# Editing a nanobody against a plant helicase domain

A glutamate stands between two threonines on a loop of the target, placing a negative charge amid small side chains that can both pack and form hydrogen bonds. The target is a helicase ATP-binding domain-containing protein from flowering plants (Mesangiospermae), possibly just one domain of it. The binder is a nanobody.

Target sequence: MCFLQTQITHTELLDLKPLPLSALGNKAYEDLYRFTHFNPIQTQAFHVLYHTETNVLLGAPTGSGKTISAELAMLHLFNTQPDMKVVYIAPLKAIVRERMNDWRHRLVTQLGKKMVEMTGDFTPDMVALLSADIIISTPEKWDGISRSWHSRSYVMKVGLMILDEIHLLGADRGPILEVIVSRMRYISSQTERSIRFVGLSTALANAR

Starting nanobody: EVQLVESGGGLVQAGGSLRLSCVASGIFLSFNDMAWYRQPPGNERDWVATIGRRRTLYADSVKGRFTVSRDNAKNTLYLQMNSLEPEDTATYYCWDANYFIWGQGTLVTVSS

Predicted complex (target, then binder):
Amino acid sequence: MCFLQTQITHTELLDLKPLPLSALGNKAYEDLYRFTHFNPIQTQAFHVLYHTETNVLLGAPTGSGKTISAELAMLHLFNTQPDMKVVYIAPLKAIVRERMNDWRHRLVTQLGKKMVEMTGDFTPDMVALLSADIIISTPEKWDGISRSWHSRSYVMKVGLMILDEIHLLGADRGPILEVIVSRMRYISSQTERSIRFVGLSTALANAR
Amino acid sequence: EVQLVESGGGLVQAGGSLRLSCVASGIFLSFNDMAWYRQPPGNERDWVATIGRRRTLYADSVKGRFTVSRDNAKNTLYLQMNSLEPEDTATYYCWDANYFIWGQGTLVTVSS
Repeated sequence: MCFLQTQITHTELLDLKPLPLSALGNKAYEDLYRFTHFNPIQTQAFHVLYHTETNVLLGAPTGSGKTISAELAMLHLFNTQPDMKVVYIAPLKAIVRERMNDWRHRLVTQLGKKMVEMTGDFTPDMVALLSADIIISTPEKWDGISRSWHSRSYVMKVGLMILDEIHLLGADRGPILEVIVSRMRYISSQTERSIRFVGLSTALANAR
Repeated sequence: EVQLVESGGGLVQAGGSLRLSCVASGIFLSFNDMAWYRQPPGNERDWVATIGRRRTLYADSVKGRFTVSRDNAKNTLYLQMNSLEPEDTATYYCWDANYFIWGQGTLVTVSS
């Protein structure tokens, strides 16, 4: 995608000293995790995800901790723009449900964030969407909702979009991500509010 | 071919000031997220500041004393360090978030 400025693949992981969890510099954030050090992929991506607002496409194998890497960008947003929202896009309702289950325990219960699901036939009411810190959706649902962004002020308060499992969309659904990204960049230009994009894929890990 | 070269380090008395430079070659610094890090002797490399397209961010330990800036015409990143303390003694590195490259570092020693 032409909007992503930095690509990270697992084949570029050379001799990095694992970062301790204390690199987060925040006890509440450290308590979200049960390990003591980030793995090699997370360590390589830490600085760009947690200490910059650069758009990132992260390509790594399944089970490599890509979700934890994406969480670093979420924590950066919470640190720097707490009134802005994260939108997490995954191609399948099952992936959405798995993500919600994990984050309900950690980000909602432990960190006090408000999270809502917006998939299929379910659209939360306006109060829930306005108060949410995290909106989890499918591409088609977000595309439909964001078309009316002038009347849906929560769309204008998005600061970070995470595009998960982008390799699963295939040729027939791939264009919808391009439409979503283009629309959100247009909204960003009209509101003068920056929107960061983070993409996650397993397809790039195999491009070696 | 792509390089970041830091300069401007040296010995300075506590309370003094120093300006570090990071000159890029083989790339343009415009619109890149750039950062300064420092590594105190015998310690880990610590984040100091980030300059992005719209926002500049500072570690709490340097807020109000350090200022990061860039001059796109000279393709140079700067770190202005004021009110220096002995705890600021470190090797300072610049870093480019888009190319994942580090400079070789420049040593700053703050004597009491």

All structures and outcomes here come from computation, and none is measured in the laboratory. Each design makes one edit to the running best, which begins as the starting nanobody. Residues are numbered sequentially along each chain, not by an antibody scheme.

## Design 1

Q: What happens when binder Asp33, in CDR1, changes to Glu?

A: The design ranks far worse. Asp33 packs against target Thr52 and hydrogen-bonds to Thr54 and the backbone of Glu53 and Thr54. With Glu, the model finds no reliable placement for the nanobody. The charge is unchanged, so the extra carbon probably pushes the carboxylate past its partners.

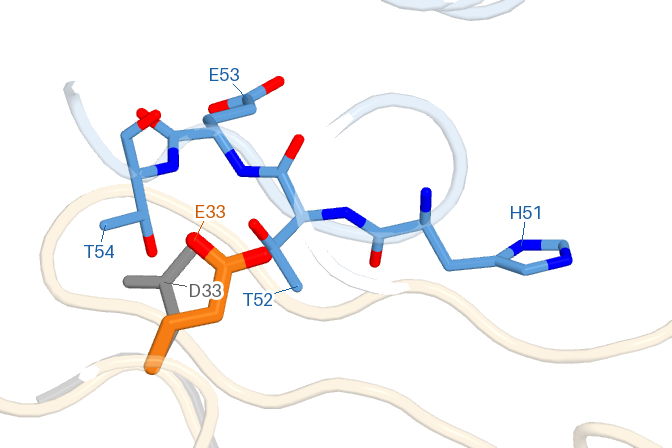
Asp33 to Glu near target Thr52, Glu53 and Thr54, with the old side chain gray, the new one orange and target residues blue. The close-ups each come from a single predicted structure, whose polar contacts are dashed; the description keeps to bonds found in a majority of the models.

## Design 2

Q: How does Leu57 to Arg, in the binder's CDR2, fare?

A: Predicted affinity is much lower. Leu57 rests against Thr80 on a target helix, while the Arg design has no dependable pose. A flexible, charged side chain may be a poor substitute for that nonpolar contact.

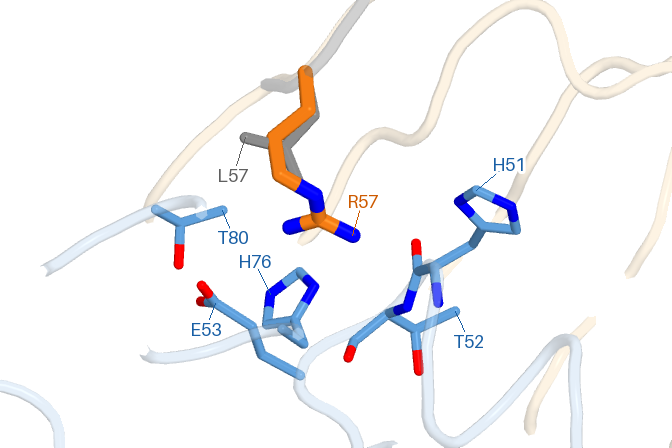
Leu57 to Arg beside target Glu53, His76 and Thr80.

## Design 3

Q: What follows from Arg55 to Ala, also in CDR2?

A: A large predicted loss follows. Arg55 forms a salt bridge with target Glu53 and both hydrogen-bonds to and packs against Gln81. Alanine's methyl has neither the charge nor the reach for this, which likely explains why the modelled complex becomes uncertain.

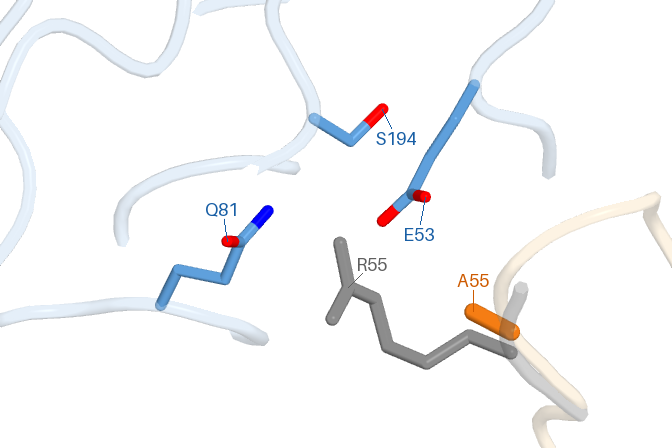
Arg55 to Ala with target Glu53, Gln81 and Ser194.

## Design 4

Q: In the binder's CDR3, what does Trp95 to Phe do?

A: The modelled interface deteriorates sharply. Trp95 lies against His47 and Val48 on a target helix, and the Phe design cannot be placed with confidence. A single aromatic ring may cover too little of this surface.

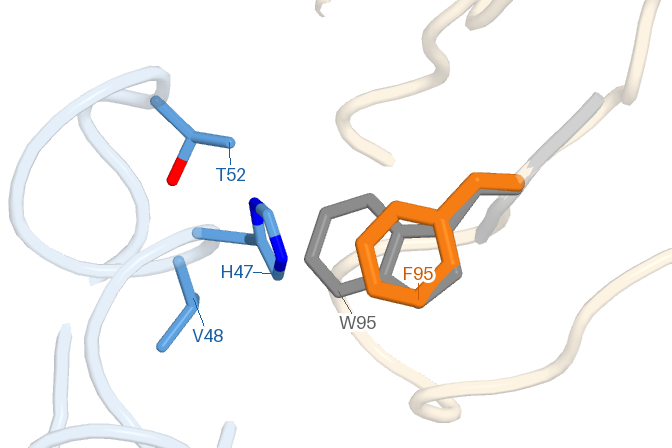
Trp95 to Phe facing target His47, Val48 and Thr52.

## Design 5

Q: Back in CDR2, what is the effect of Arg54 to His?

A: By the model, the nanobody is far less likely to bind. Arg54 packs against target Ser194, and with His no convincing pose emerges. Histidine is shorter and mostly neutral, but that one lost contact does not readily explain so large a drop.

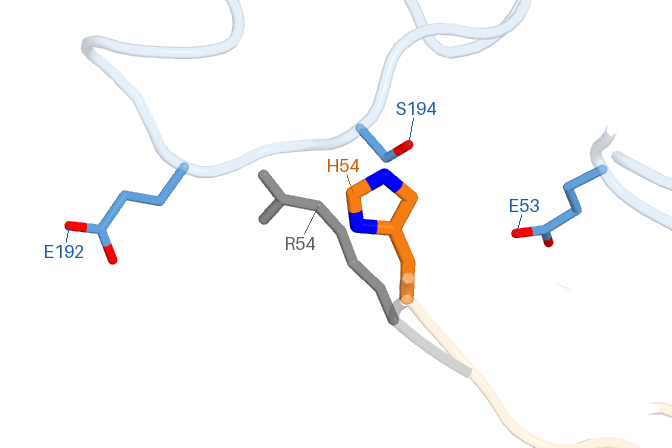
Arg54 to His near target Glu53, Glu192 and Ser194.

## Design 6

Q: How does binder Arg55 to Lys compare with the running best?

A: It ranks far worse, and its position on the target is unresolved. Lysine keeps the positive charge, so charge alone seems insufficient. Arginine's broad guanidinium group can probably engage target Glu53 and Gln81 together in a way that a single amine cannot.

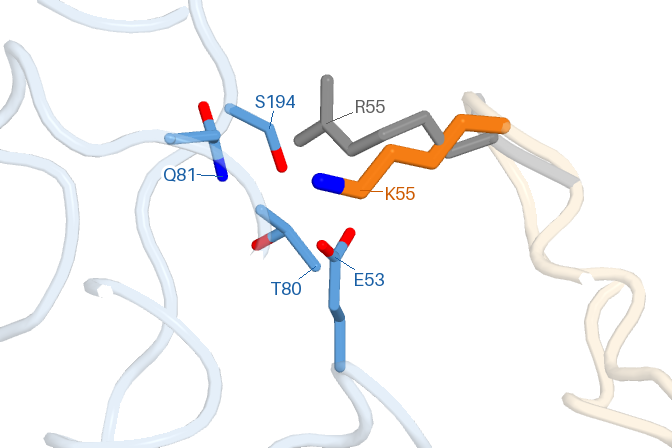
Arg55 to Lys among target Glu53, Thr80, Gln81 and Ser194.

## Design 7

Q: What comes of Asn98 to Gln in the binder's CDR3?

A: The result is a large predicted gain. Asn98 only grazes target Gln5, Thr6 and Thr54, whereas Gln98 packs against Gln5 and hydrogen-bonds to its backbone. One more carbon seems to bring the residue within useful reach. This design becomes the running best, and Gln98 is carried forward.

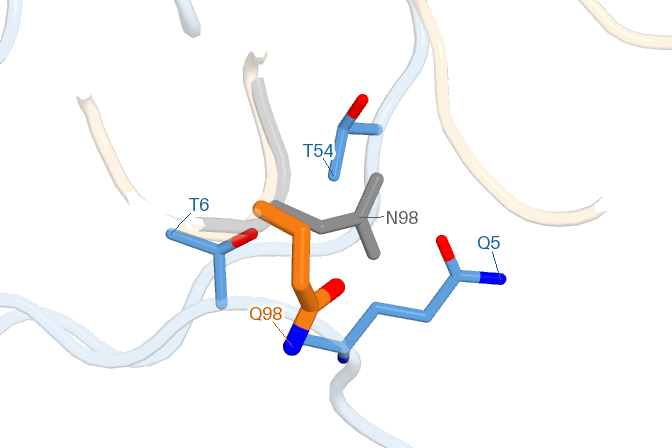
Asn98 to Gln alongside target Gln5, Thr6 and Thr54.

## Design 8

Q: With Gln98 in place, how does binder Arg54 to Pro perform?

A: Predicted affinity falls steeply, and the model settles on no trustworthy pose. Proline could distort CDR2. Since His also does badly here, the simpler inference is that the position needs arginine's reach or charge beside target Ser194.

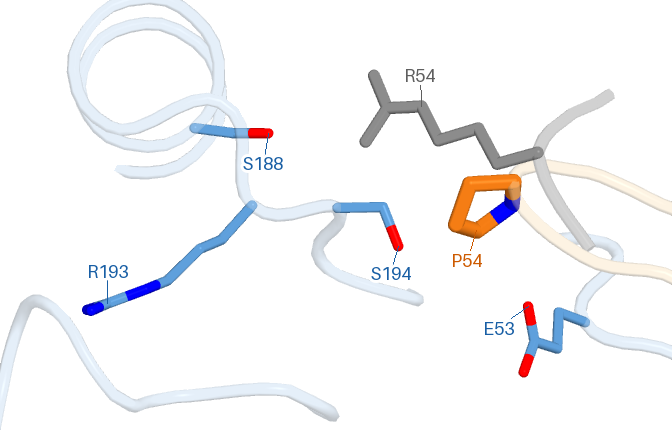
Arg54 to Pro near target Glu53, Arg193 and Ser194.

## Design 9

Q: What does Thr50 to Gly, in CDR2, do to the interface?

A: The modelled interface deteriorates badly. Thr50 hydrogen-bonds to the backbone of target His51 and packs against Thr52. Glycine has no side chain for either job, a plausible reason why the design lacks a reliable pose.

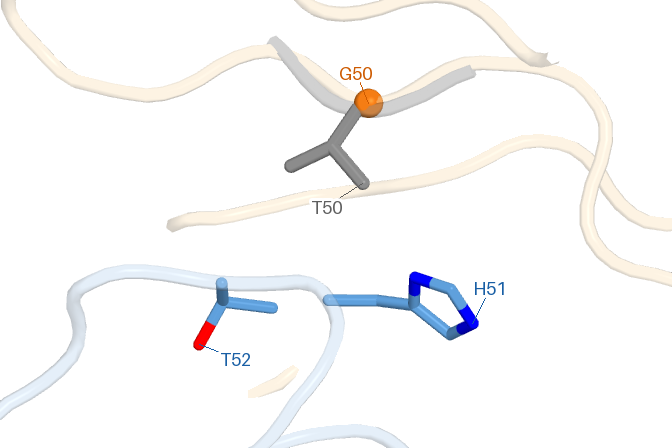
Thr50 to Gly opposite target His51 and Thr52.

## Design 10

Q: In CDR1, how is Asp33 to Tyr received?

A: It brings a heavy predicted loss. Asp33 here packs on target Thr52 and hydrogen-bonds to Thr54 and the Glu53 backbone, while the Tyr design has no clear placement. As with Glu, a longer side chain seems unable to fit this close arrangement.

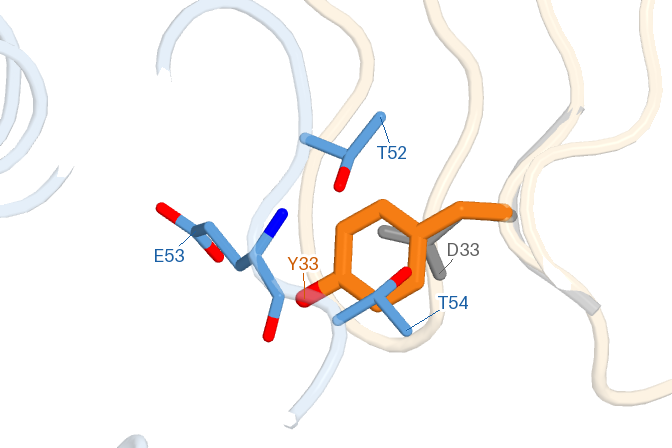
Asp33 to Tyr against target Thr52, Glu53 and Thr54.

## Design 11

Q: Where does binder Thr50 to Asn rank?

A: It ranks far below the running best, with the pose left in doubt. Asparagine can form hydrogen bonds, but its amide sits farther out than threonine's hydroxyl. It probably cannot reproduce the paired contacts with target His51 and Thr52.

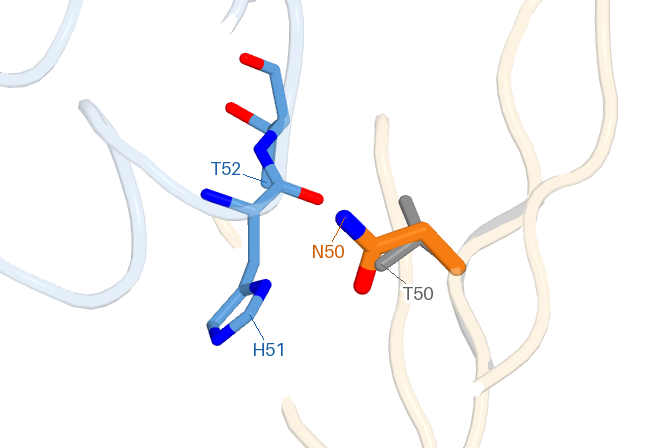
Thr50 to Asn next to target His51 and Thr52.

## Design 12

Q: What about Thr50 to Ser at the same binder position?

A: Predicted affinity is again much lower. Ser50 keeps the hydrogen bond to the backbone of target His51, but the packing against Thr52 disappears. Serine is threonine without its methyl, so this comparison suggests that the methyl matters greatly.

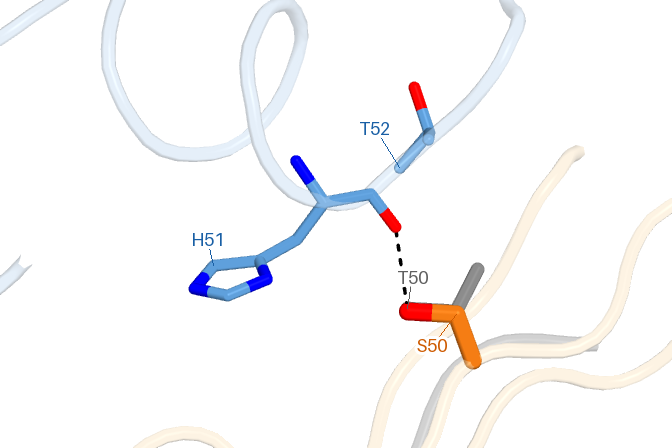
Thr50 to Ser with target His51 and Thr52.

## Design 13

Q: What results from Leu57 to Thr in the binder's CDR2?

A: The model rates this design much less likely to bind and cannot position it reliably. Threonine is shorter and more polar than leucine, and may fail to reach the surface of target Thr80 that Leu57 covers.

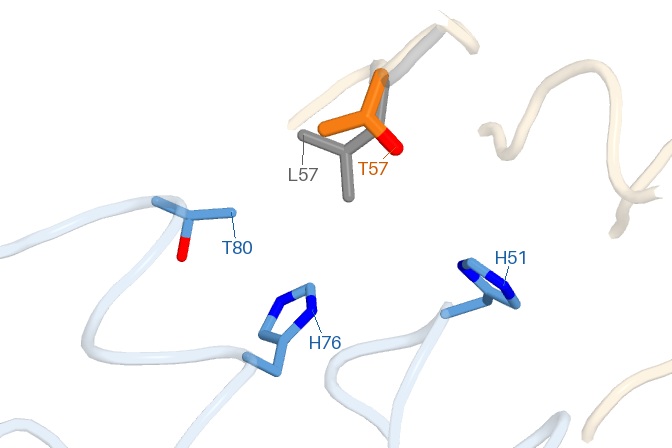
Leu57 to Thr near target His51, His76 and Thr80.

## Design 14

Q: In CDR3, how does Phe100 to Leu turn out?

A: The modelled interface improves. Phe100 packs against target Thr6, Ile8, Gln44 and Val48, and Leu100 keeps all of these except Gln44. The contacts alone do not explain the gain, though a smaller, flexible side chain may settle more easily into this largely nonpolar patch. The running best now carries both Gln98 and Leu100.

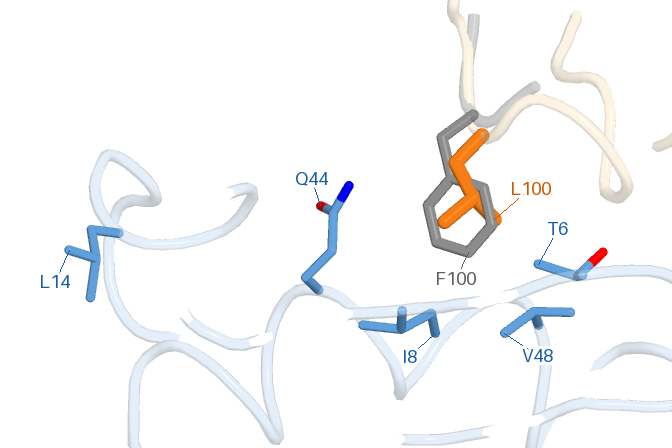
Phe100 to Leu amid target Thr6, Ile8, Gln44 and Val48.

## Design 15

Q: What does binder Asp33 to Tyr do now that Leu100 is present?

A: It ranks far worse here too, and again yields no credible pose. Asp33 still sits against target Thr52, Glu53 and Thr54 in the running best. The CDR3 edit apparently does nothing to relax the need for a short hydrogen-bond acceptor there.

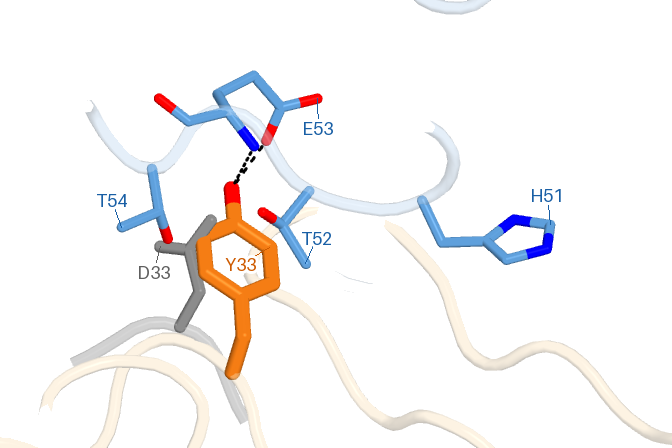
Asp33 to Tyr beside target His51, Thr52, Glu53 and Thr54.

## Design 16

Q: How does the model respond to binder Thr50 to Ile?

A: It gives a large predicted loss and an uncertain complex. Isoleucine branches like threonine but is bulkier and has no hydroxyl for the backbone of target His51. Taken with Ser, this suggests the position needs hydroxyl and methyl together.

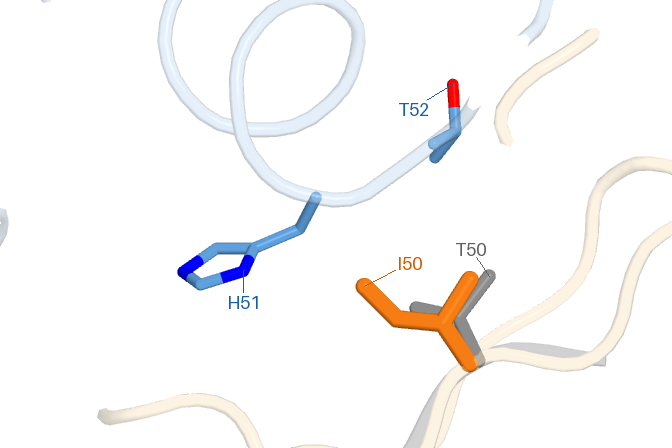
Thr50 to Ile facing target His51 and Thr52.

## Design 17

Q: What is the outcome of Leu57 to Tyr in CDR2?

A: Predicted affinity is about the same. Tyr57 keeps the packing on target Thr80, adds packing on His76 and Glu53, and hydrogen-bonds to Glu53. These extra contacts bring no net gain, perhaps because burying polar groups has a cost. The position evidently has room for a ring, but Leu57 stays in the running best.

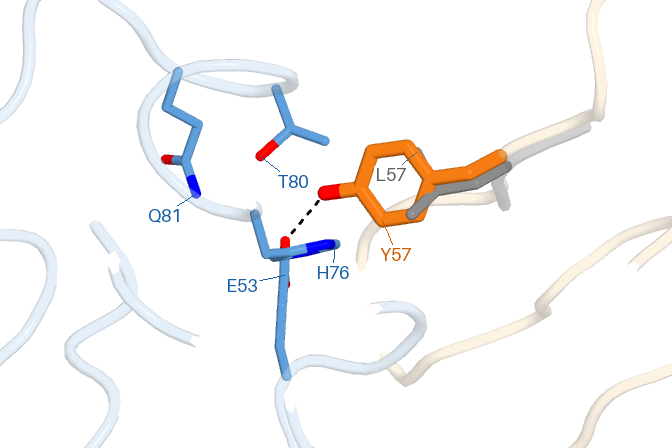
Leu57 to Tyr among target Glu53, His76, Thr80 and Gln81.

## Design 18

Q: What happens with Trp95 to Ser in the binder's CDR3?

A: The design ranks far worse. Trp95 now packs on target Thr52 as well as His47 and Val48, and with Ser the model finds no secure placement. As with Phe, the likely cause is the loss of tryptophan's broad surface.

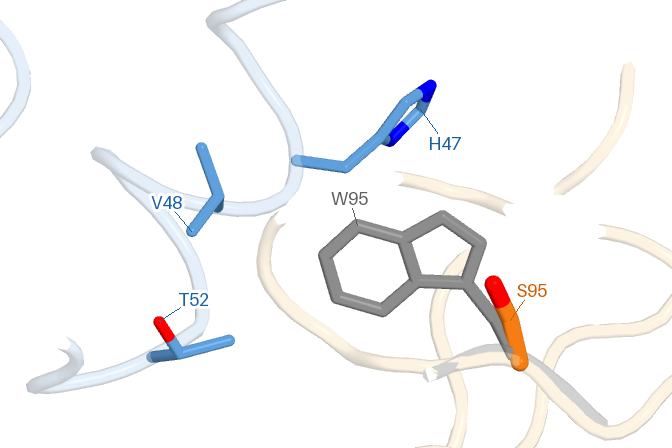
Trp95 to Ser opposite target His47, Val48 and Thr52.

## What this target wants

The best design overall is Design 14, which combines Asn98 to Gln with Phe100 to Leu. It ranks far better than the start, and its interface is predicted with confidence.

Final nanobody: EVQLVESGGGLVQAGGSLRLSCVASGIFLSFNDMAWYRQPPGNERDWVATIGRRRTLYADSVKGRFTVSRDNAKNTLYLQMNSLEPEDTATYYCWDAQYLIWGQGTLVTVSS

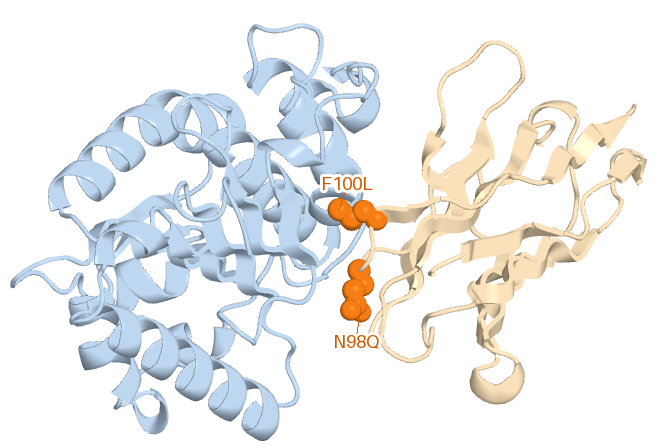
The whole final complex, with the target pale blue, the binder pale orange and the side chains that differ from the start as orange spheres.

The predictions favor a precise fit to the target stretch from His51 to Thr54. Binder Asp33 supplies a short carboxylate, Thr50 both a hydroxyl and a methyl, and Arg55 a guanidinium that links target Glu53 and Gln81. They also favor keeping binder Arg54, which in the final model packs on target Ser194 and hydrogen-bonds to the Glu192 backbone.

For packing, the model prefers a broad Trp at binder position 95 over target His47, Val48 and Thr52, and Leu or Tyr at 57 against Thr80. The untested framework residues Tyr37, Trp47 and Trp102 lean on target His47 or His51, and binder Glu44 forms a salt bridge with target Lys17.

The predicted gains lie in CDR3: Leu rather than Phe at 100, against target Thr6, Ile8 and Val48, and Gln rather than Asn at 98. In the final model, Gln98 and Ala97 hydrogen-bond through their backbones to target Thr6, so the earlier Gln5 contact may not be the whole explanation.

The predictions argue against lengthening Asp33, shrinking Trp95, placing Arg or Thr at 57, or replacing Thr50, Arg54 or Arg55. Even edits as conservative as Asp to Glu, Thr to Ser and Arg to Lys bring large predicted losses at this site.